A methionine on a loop of RelE, the mRNA-degrading toxin of a Fibrobacter RelBE toxin-antitoxin system, offered a greasy foothold among serines and basic residues. An 84-residue helical minibinder was modelled against this site. All structures and binding changes here were computer predictions, not laboratory measurements.

Target sequence: MVTTRRQKAPIMNENIDNLSKFDYIIKRYTVRITHKALKNLDKMPKPEQEKFFRLKTALETRGPEQPSFMNYSKLGMNMYHCHLSRKWVACWKNESGTLTIEVYYVGSRESAPYARH

Starting binder: DKYIRKKKRALNFVRRTIRRIFSSGNVSREFRIALLEFLGIFEEAYDNAVDWLAEGDDDDYEDIDKNFSNLLKYFRRILRKYLQ

Here is the predicted structure of the unmutated complex.
């Protein structure tokens, strides 16, 4: 989906009440979720499912770097993770120069690809 | 919870600081956008901290403190870039 045809500019009016609503947020990335990650997501507790969908929205609008999420870090070139909660994590990747983000793992921290030691 | 109220005060400090900057006049479009984007990120970090504490019994605040410290460093970097 390309940018919306409408540009909201509450910033230009210095209306502070609109700051928390994100009225001017435009989706800039397509987020794809692998079949395996979707299956794991469906098995997770509802609060963590909701947190993941907040992460998905943030990825769509702000891209692959998500410092607002707990324990966010890069796992390597083009690869990222964060904790949705203490026991549940998400991992995603974004090839440089693309507007596509692939979530390749959502699930327990113990089973995460980076926890194989 | 006394700890989470401290974090809410940090959020309110950022909100007030941004309001003062907007009220000062002559704020460039780029600076306004950077401040509003940062505010959204920081508000989300606060919401995530609330969820994090509600999940556990322990007083492990280290992850939240690290996250907030890093974001406040980023805020100061934005301010240095755009304020003369």
């Amino acid at each position: 989906m390309v940018t919306t045809r409408r540009q909201k500019a509450p910033i230009m009016n210095e209306n502070i009440d609109n700051l928390s609503k994100f009225d001017y947020i435009i989706k800039r990335y397509t987020v794809r979720i692998t079949h395996k990650a979707l299956k794991n997501l469906d098995k997770m507790p509802k609060p963590e499912q909701e947190k993941f969908f907040r992460l998905k929205t943030a990825l769509e609008t702000r891209g692959p770097e998500q410092p607002s999420f707990m324990n966010y870090s890069k796992l390597g070139m083009n690869m990222y993770h964060c904790h949705l909660s203490r026991k549940w994590v998400a991992c995603w990747k974004n090839e440089s120069g693309t507007l596509t983000i692939e979530v390749y793992y959502v699930g327990s921290r113990e089973s995460a690809p980076y926890a194989r030691h | 919870d006394k700890y989470i109220r401290k974090k809410k005060r940090a959020l309110n400090f950022v909100r007030r600081t941004i309001r003062r900057i907007f009220s000062s006049g002559n704020v460039s479009r780029e600076f306004r956008i950077a401040l509003l984007e940062f505010l959204g990120i920081f508000e989300e970090a606060y919401d995530n901290a609330v969820d994090w504490l509600a999940e556990g019994d322990d007083d492990d605040y280290e992850d939240i403190d690290k996250n907030f410290s890093n974001l406040l460093k980023y805020f100061r970097r934005i301010l240095r870039k755009y304020l003369q």

Below, residues belong to the binder unless assigned to the target. Helix 2 supplied most of the initial interface: Trp52 lay against target Met70, His83, Ser85 and Arg86, Asn48 and Asp51 engaged target Lys51, and Glu44 paired with target Arg62. Each step mutated the running best, initially this design.

## Step 1: Ile33, Asp60

The pair p.Ile33Arg and p.Asp60Ala was predicted to diminish binding. Position 33 had no steady contact either way, and position 60 still only grazed target Arg86. The binder nevertheless shifted, losing hydrogen bonds from Asn48 to target Lys51 and from Trp52 to target Arg86. The mutated residues' own contacts did not explain this.

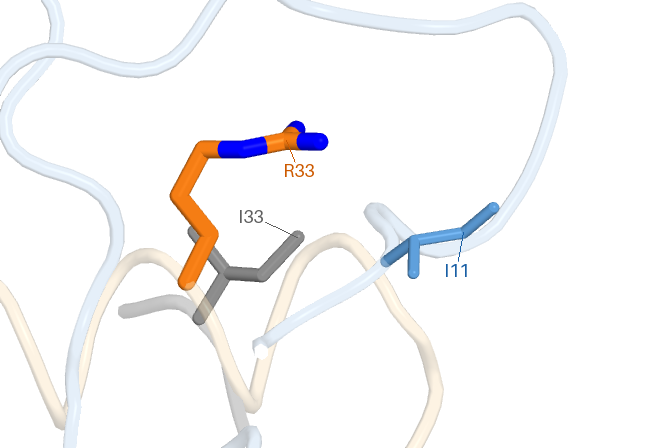
The mutation p.Ile33Arg with target Ile11, showing the old side chain in gray, the new in orange and the target in blue. The close-ups each come from a single predicted structure, whose polar contacts are dashed; the text counts only contacts that most of the models share.

## Step 2: Ile33, Glu44, Asp60, Leu71

Together, p.Ile33Ala, p.Glu44Asp, p.Asp60Tyr and p.Leu71Phe were computed to be strongly unfavorable. No reliable binding mode emerged. The shorter aspartate may have fitted target Ser68 and Phe69 poorly, or phenylalanine may have crowded target Pro67, but neither effect was isolated.

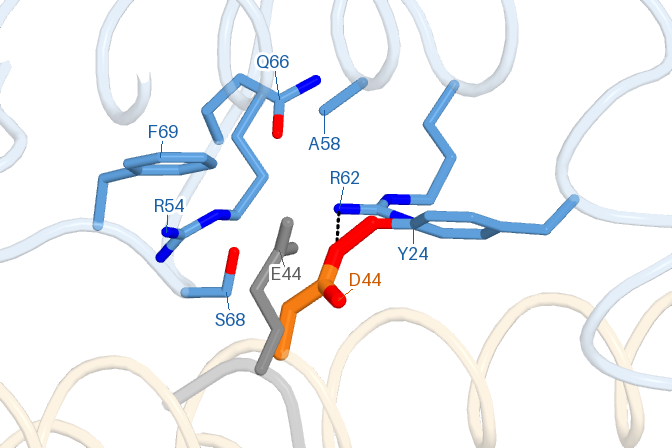
The mutation p.Glu44Asp with target Arg62, Ser68 and Phe69.

## Step 3: Phe22, Ile41, Trp52, Asp60

Combining p.Phe22Asn, p.Ile41Ser, p.Trp52Met and p.Asp60Val was predicted to destabilize the complex severely, leaving the binder's placement uncertain. Ile41 had rested on target Arg62 and Ser68, so shrinking it along with Trp52 plausibly removed too much packing surface.

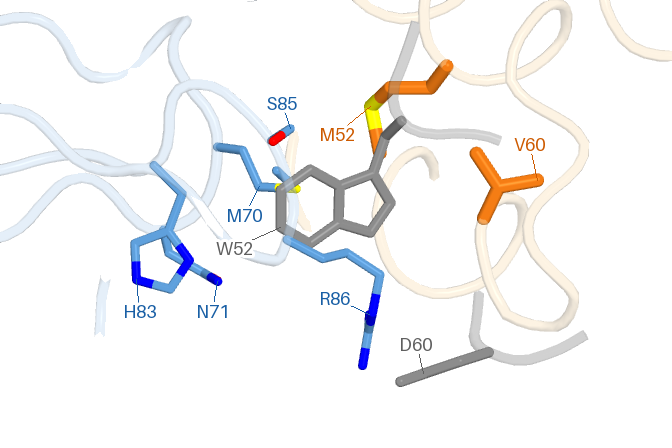
The mutations p.Trp52Met and p.Asp60Val with target Met70, His83 and Arg86.

## Step 4: Leu39, Asp58

The mutations p.Leu39Phe and p.Asp58Asn were computed to be roughly neutral and were not kept. Both were peripheral: position 39 traded a glancing contact with target Leu19 for one with target Ile16, while loop position 58 still brushed target Arg86.

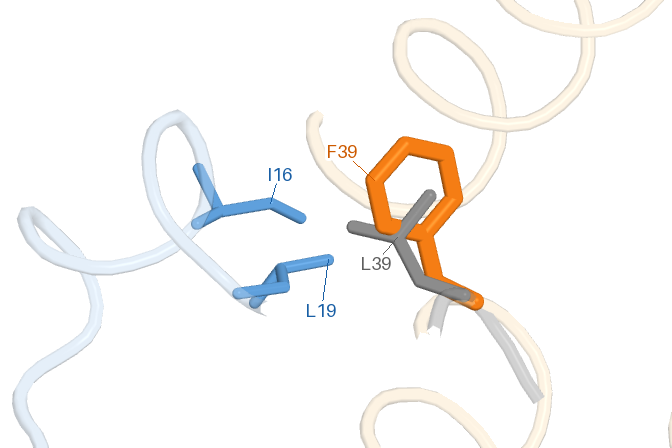
The mutation p.Leu39Phe with target Ile16 and Leu19.

## Step 5: Ile41, Asn48

Introducing p.Ile41Gln and p.Asn48Val was predicted to diminish binding greatly, and no dependable arrangement was found. Asn48 had hydrogen-bonded to target Lys51 and the backbone of target Ser68. Valine's side chain can do neither, though a polar replacement for Ile41 may also have contributed.

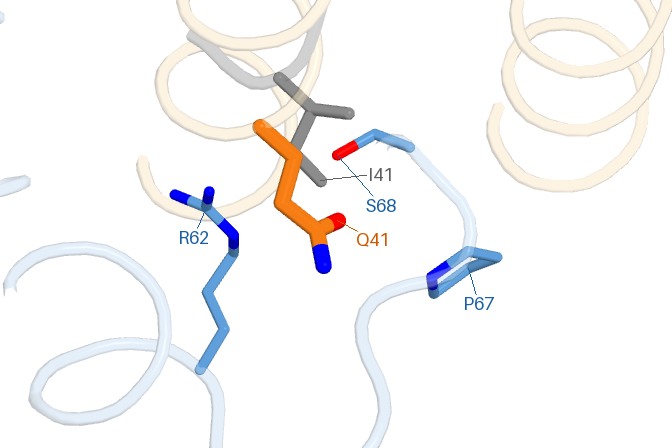
The mutation p.Ile41Gln with target Arg62, Pro67 and Ser68.

## Step 6: Trp52, Asp63

The pair p.Trp52Val and p.Asp63Ser was computed to be highly unfavorable. The binder could not be placed with confidence. Asp63 had only skimmed target Met70 and Asn71, so the likelier cause was valine's inability to span the surface that the broad indole ring had covered.

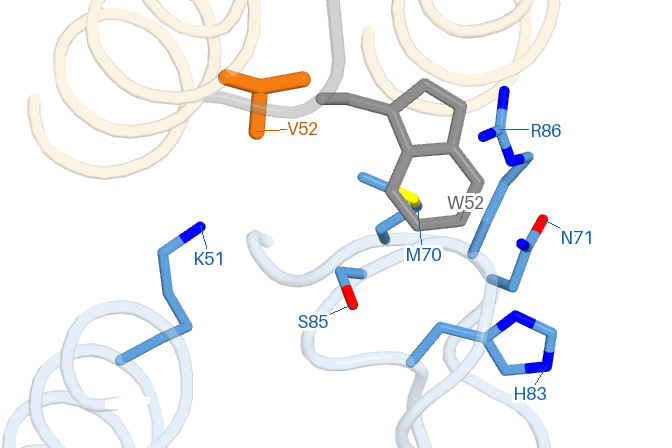
The mutation p.Trp52Val with target Met70, His83, Ser85 and Arg86.

## Step 7: Asp57, Asp59, Ile64, Tyr74

Together, p.Asp57Gly, p.Asp59Gly, p.Ile64Val and p.Tyr74Arg were predicted to stabilize the complex, and all four entered the running best. The binder shifted, and helix 3 engaged more widely. Val64 eased away from target Met70 while Asn67 settled against it, Arg74 reached target Pro67 where tyrosine had made no steady contact, and Asp63 formed a salt bridge with target Arg86. Trp52 lost its backbone hydrogen bond but retained its packing. The flexible loop glycines may have permitted this adjustment, although no single mutation could be credited.

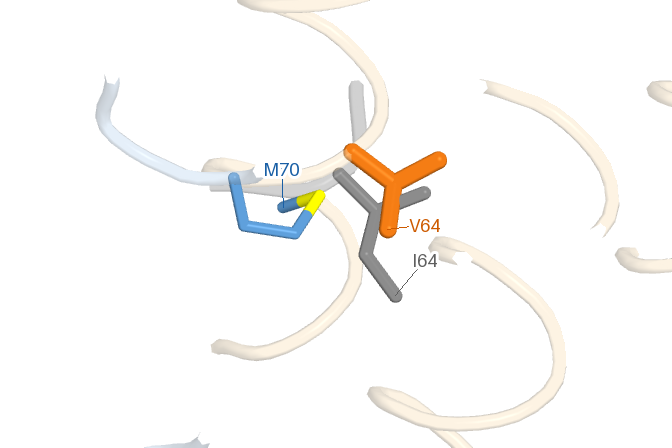
The mutation p.Ile64Val with target Met70.

## Step 8: Glu44, Trp52

The mutations p.Glu44Asp and p.Trp52Phe were predicted to diminish binding sharply. Asp44 kept the salt bridge to target Arg62 but left target Ser68 and Phe69. Phe52 covered target Met70 and Ser85 without reaching target His83 or Arg86, and the shifted binder lost both links to target Lys51. Preserving chemical class apparently did not compensate for reduced reach.

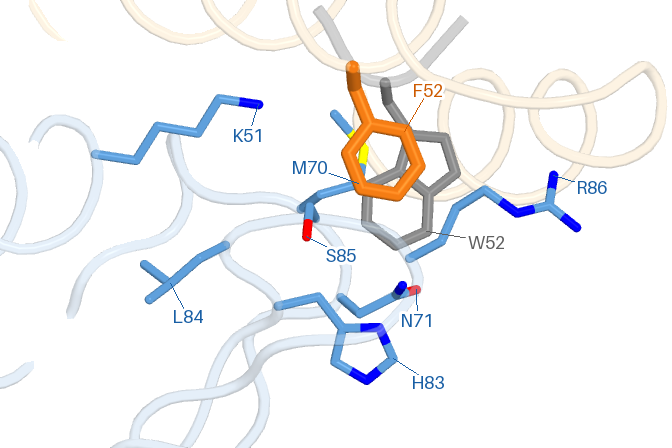
The mutation p.Trp52Phe with target Met70, His83, Ser85 and Arg86.

## Step 9: Arg19, Asn48

Pairing p.Arg19Ile with p.Asn48Ile was computed to be unfavorable. Position 19 gained only a faint contact with target Ile16. Ile48 nestled against target Arg54, Ser68, Phe69 and Met70, but both asparagine hydrogen bonds vanished, as did the Asp51 salt bridge to target Lys51. Extra nonpolar contact seemed a poor exchange for this polar network.

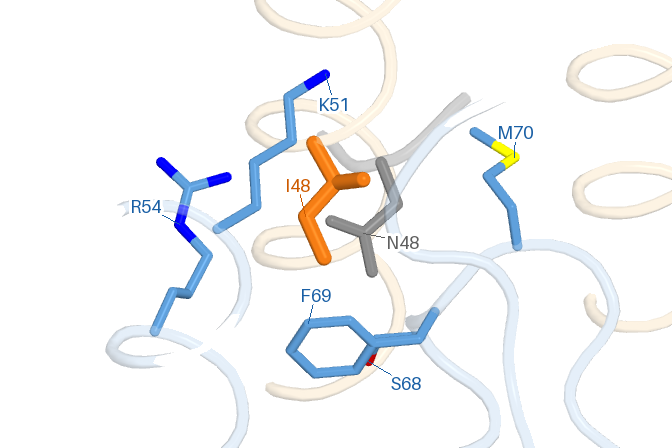
The mutation p.Asn48Ile with target Lys51, Arg54 and Ser68.

## Step 10: Asn26, Glu44, Trp52, Asn67

Combined, p.Asn26Gly, p.Glu44Leu, p.Trp52Met and p.Asn67Val were predicted to leave binding essentially unchanged and were not retained. Position 26 remained outside the interface. Leu44 forfeited glutamate's polar bonds but still lay against target Ser68 and Phe69, Met52 touched only target Met70, and Val67 met target Ser68 and Met70. Gains in the shifted complex may have offset the losses; in this combination, neither Glu44 nor Trp52 was indispensable.

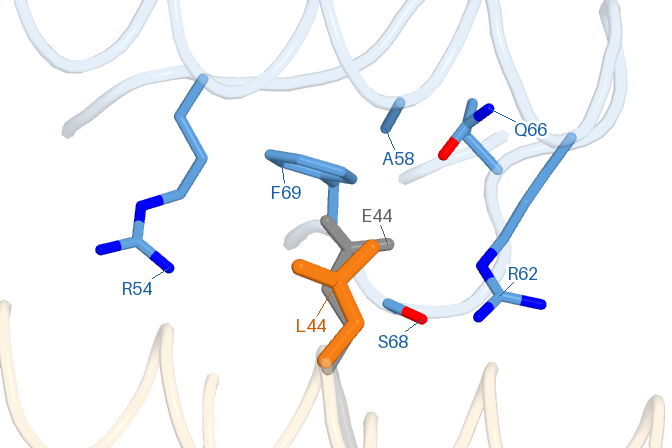
The mutation p.Glu44Leu with target Arg62, Ser68 and Phe69.

## Step 11: Ile33, Asn67

The pair p.Ile33Arg and p.Asn67Val was predicted to boost binding and joined the running best. Position 67 gave up a hydrogen bond to the backbone of target Pro67 and now packed against target Ser68 as well as Met70, which Val64 also contacted. Arg33 acquired only a like-charged neighbor, target Arg28. Better nonpolar cover of the methionine was thus the likelier explanation, and might also have cushioned the previous step.

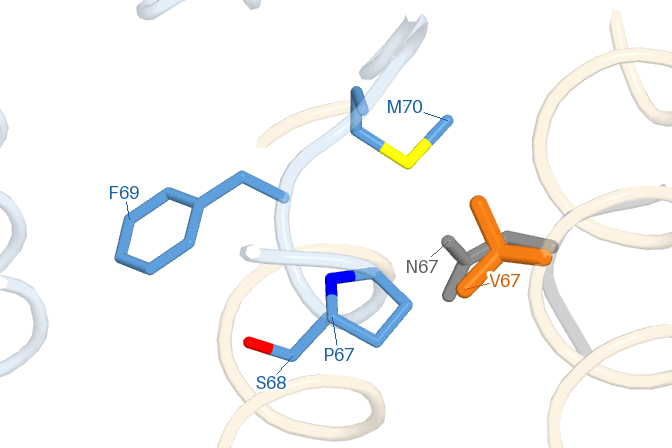
The mutation p.Asn67Val with target Pro67, Ser68 and Met70.

## Step 12: Leu36, Leu71

The mutations p.Leu36Val and p.Leu71Met were computed to be favorable, and both were carried forward. Val36 kept target Leu19 but released target Ile16, while Met71 lay on target Pro67 as leucine had. These contacts did not explain the gain. It may have arisen indirectly, since the Asp58 backbone now hydrogen-bonded to target Arg86 and Arg74 renewed its contact with target Pro67.

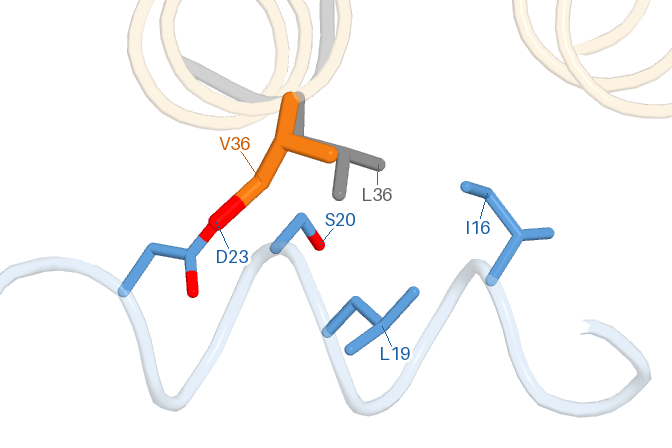
The mutation p.Leu36Val with target Ile16 and Leu19.

## Step 13: Phe22, Arg33, Trp52, Gly57

Together, p.Phe22Leu, p.Arg33Ala, p.Trp52Tyr and p.Gly57Asp were predicted to destabilize the complex greatly. Ala33 removed a like-charge encounter, Asp57 paired with target Arg86, and Tyr52 hydrogen-bonded to target Asn71. However, position 52 lost target His83, position 22 lost target Ile16, and Asn48 and Asp51 parted from target Lys51. The new polar contacts apparently could not repay these losses.

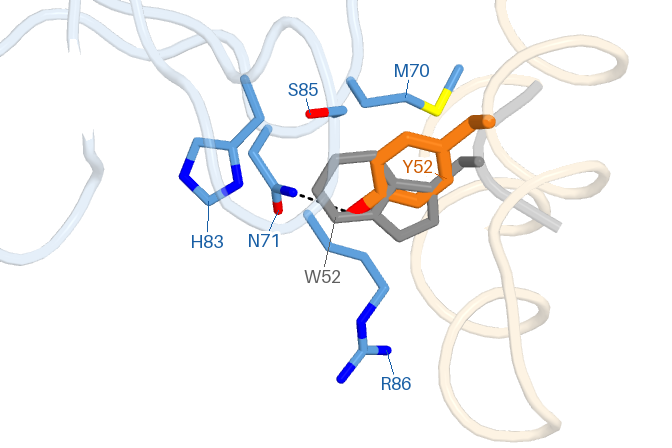
The mutation p.Trp52Tyr with target Met70, Asn71 and His83.

## Step 14: Leu39, Gly40, Glu44, Gly57

The set p.Leu39Lys, p.Gly40Ser, p.Glu44Arg and p.Gly57Ile was computed to be strongly unfavorable, yielding no trustworthy binding mode. Of the four, only Glu44 had made substantial contact, lying against target Ser68 and Phe69, by now without its salt bridge. Added positive charge near target Arg54 and Arg62 may have been repelled.

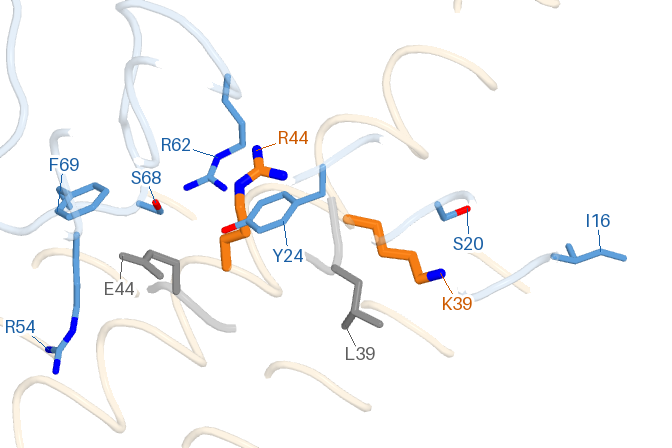
The mutations p.Glu44Arg and p.Leu39Lys with target Ile16, Arg54, Arg62 and Phe69.

## Step 15: Glu55, Val64

Introducing p.Glu55Arg and p.Val64Leu was predicted to diminish binding. Leu64 made fuller contact with target Met70, but Arg55 lay against target Pro47, abandoning glutamate's packing and hydrogen bond with target Arg86. The Asp63 salt bridge to that arginine passed to Asp60. Charge reversal beside a basic loop seemed the more probable liability.

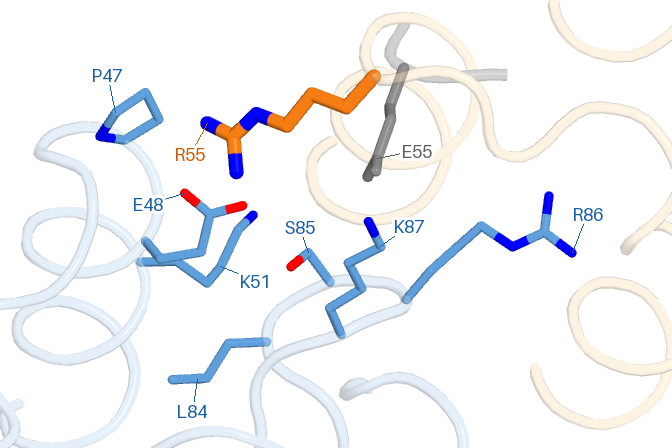
The mutation p.Glu55Arg with target Pro47, Lys51 and Arg86.

## Step 16: Phe22, Val36, Trp52, Glu55

Combining p.Phe22Ile, p.Val36Leu, p.Trp52Tyr and p.Glu55Asp was predicted to destabilize the complex severely. Positions 22 and 36 lost target Ile16 and Leu19, respectively, and tyrosine again reached target Asn71 but not His83. Asp55 left target Arg86 for target Lys51, approaching the like-charged target Glu48, while Asn48 and Asp51 lost that lysine. The resemblance to step 13 suggested a shared cause at position 52 or 22.

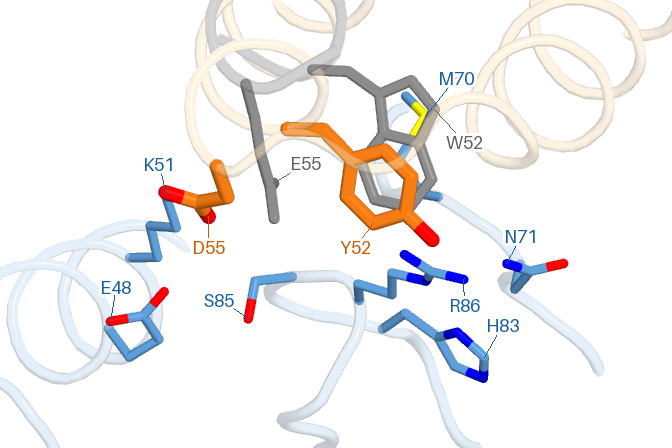
The mutations p.Trp52Tyr and p.Glu55Asp with target Glu48, Lys51, Asn71 and Arg86.

## What the predictions favored

The best design came from step 12 and was predicted to bind far better than the start. It carried p.Ile33Arg, p.Leu36Val, p.Asp57Gly, p.Asp59Gly, p.Ile64Val, p.Asn67Val, p.Leu71Met and p.Tyr74Arg.

Final binder: DKYIRKKKRALNFVRRTIRRIFSSGNVSREFRRALVEFLGIFEEAYDNAVDWLAEGGDGDYEDVDKVFSNMLKRFRRILRKYLQ

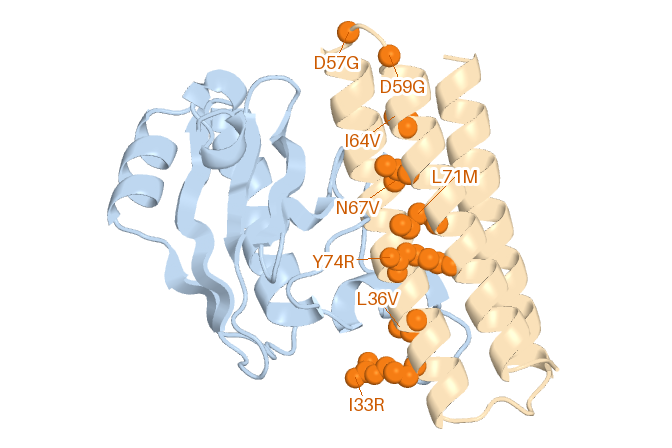
The final complex, with the target pale blue, the binder pale orange and side chains differing from the start as orange spheres.

On helix 2, the predictions favored a broad tryptophan at 52 across target Met70, His83, Ser85 and Arg86, with a hydrogen-bonding asparagine at 48 and an aspartate at 51 holding target Lys51. Position 44 appeared to need contact with target Ser68 and Phe69 more than a salt bridge. Acidic residues at 55 and 63 suited target Arg86.

Around this core, the favored design placed nonpolar side chains at 18, 22 and 36 against target Ile16 and Leu19, at 41 against target Arg62, at 67 against target Met70, and at 71, alongside Arg74, against target Pro67. Predicted gains came from combinations that adjusted the flanks and the loop at 57 and 59. Although no mutation was tested alone, the predictions generally argued against smaller residues at 52, nonpolar ones at 48, polar ones at 41, and either aspartate or arginine at 44 or 55.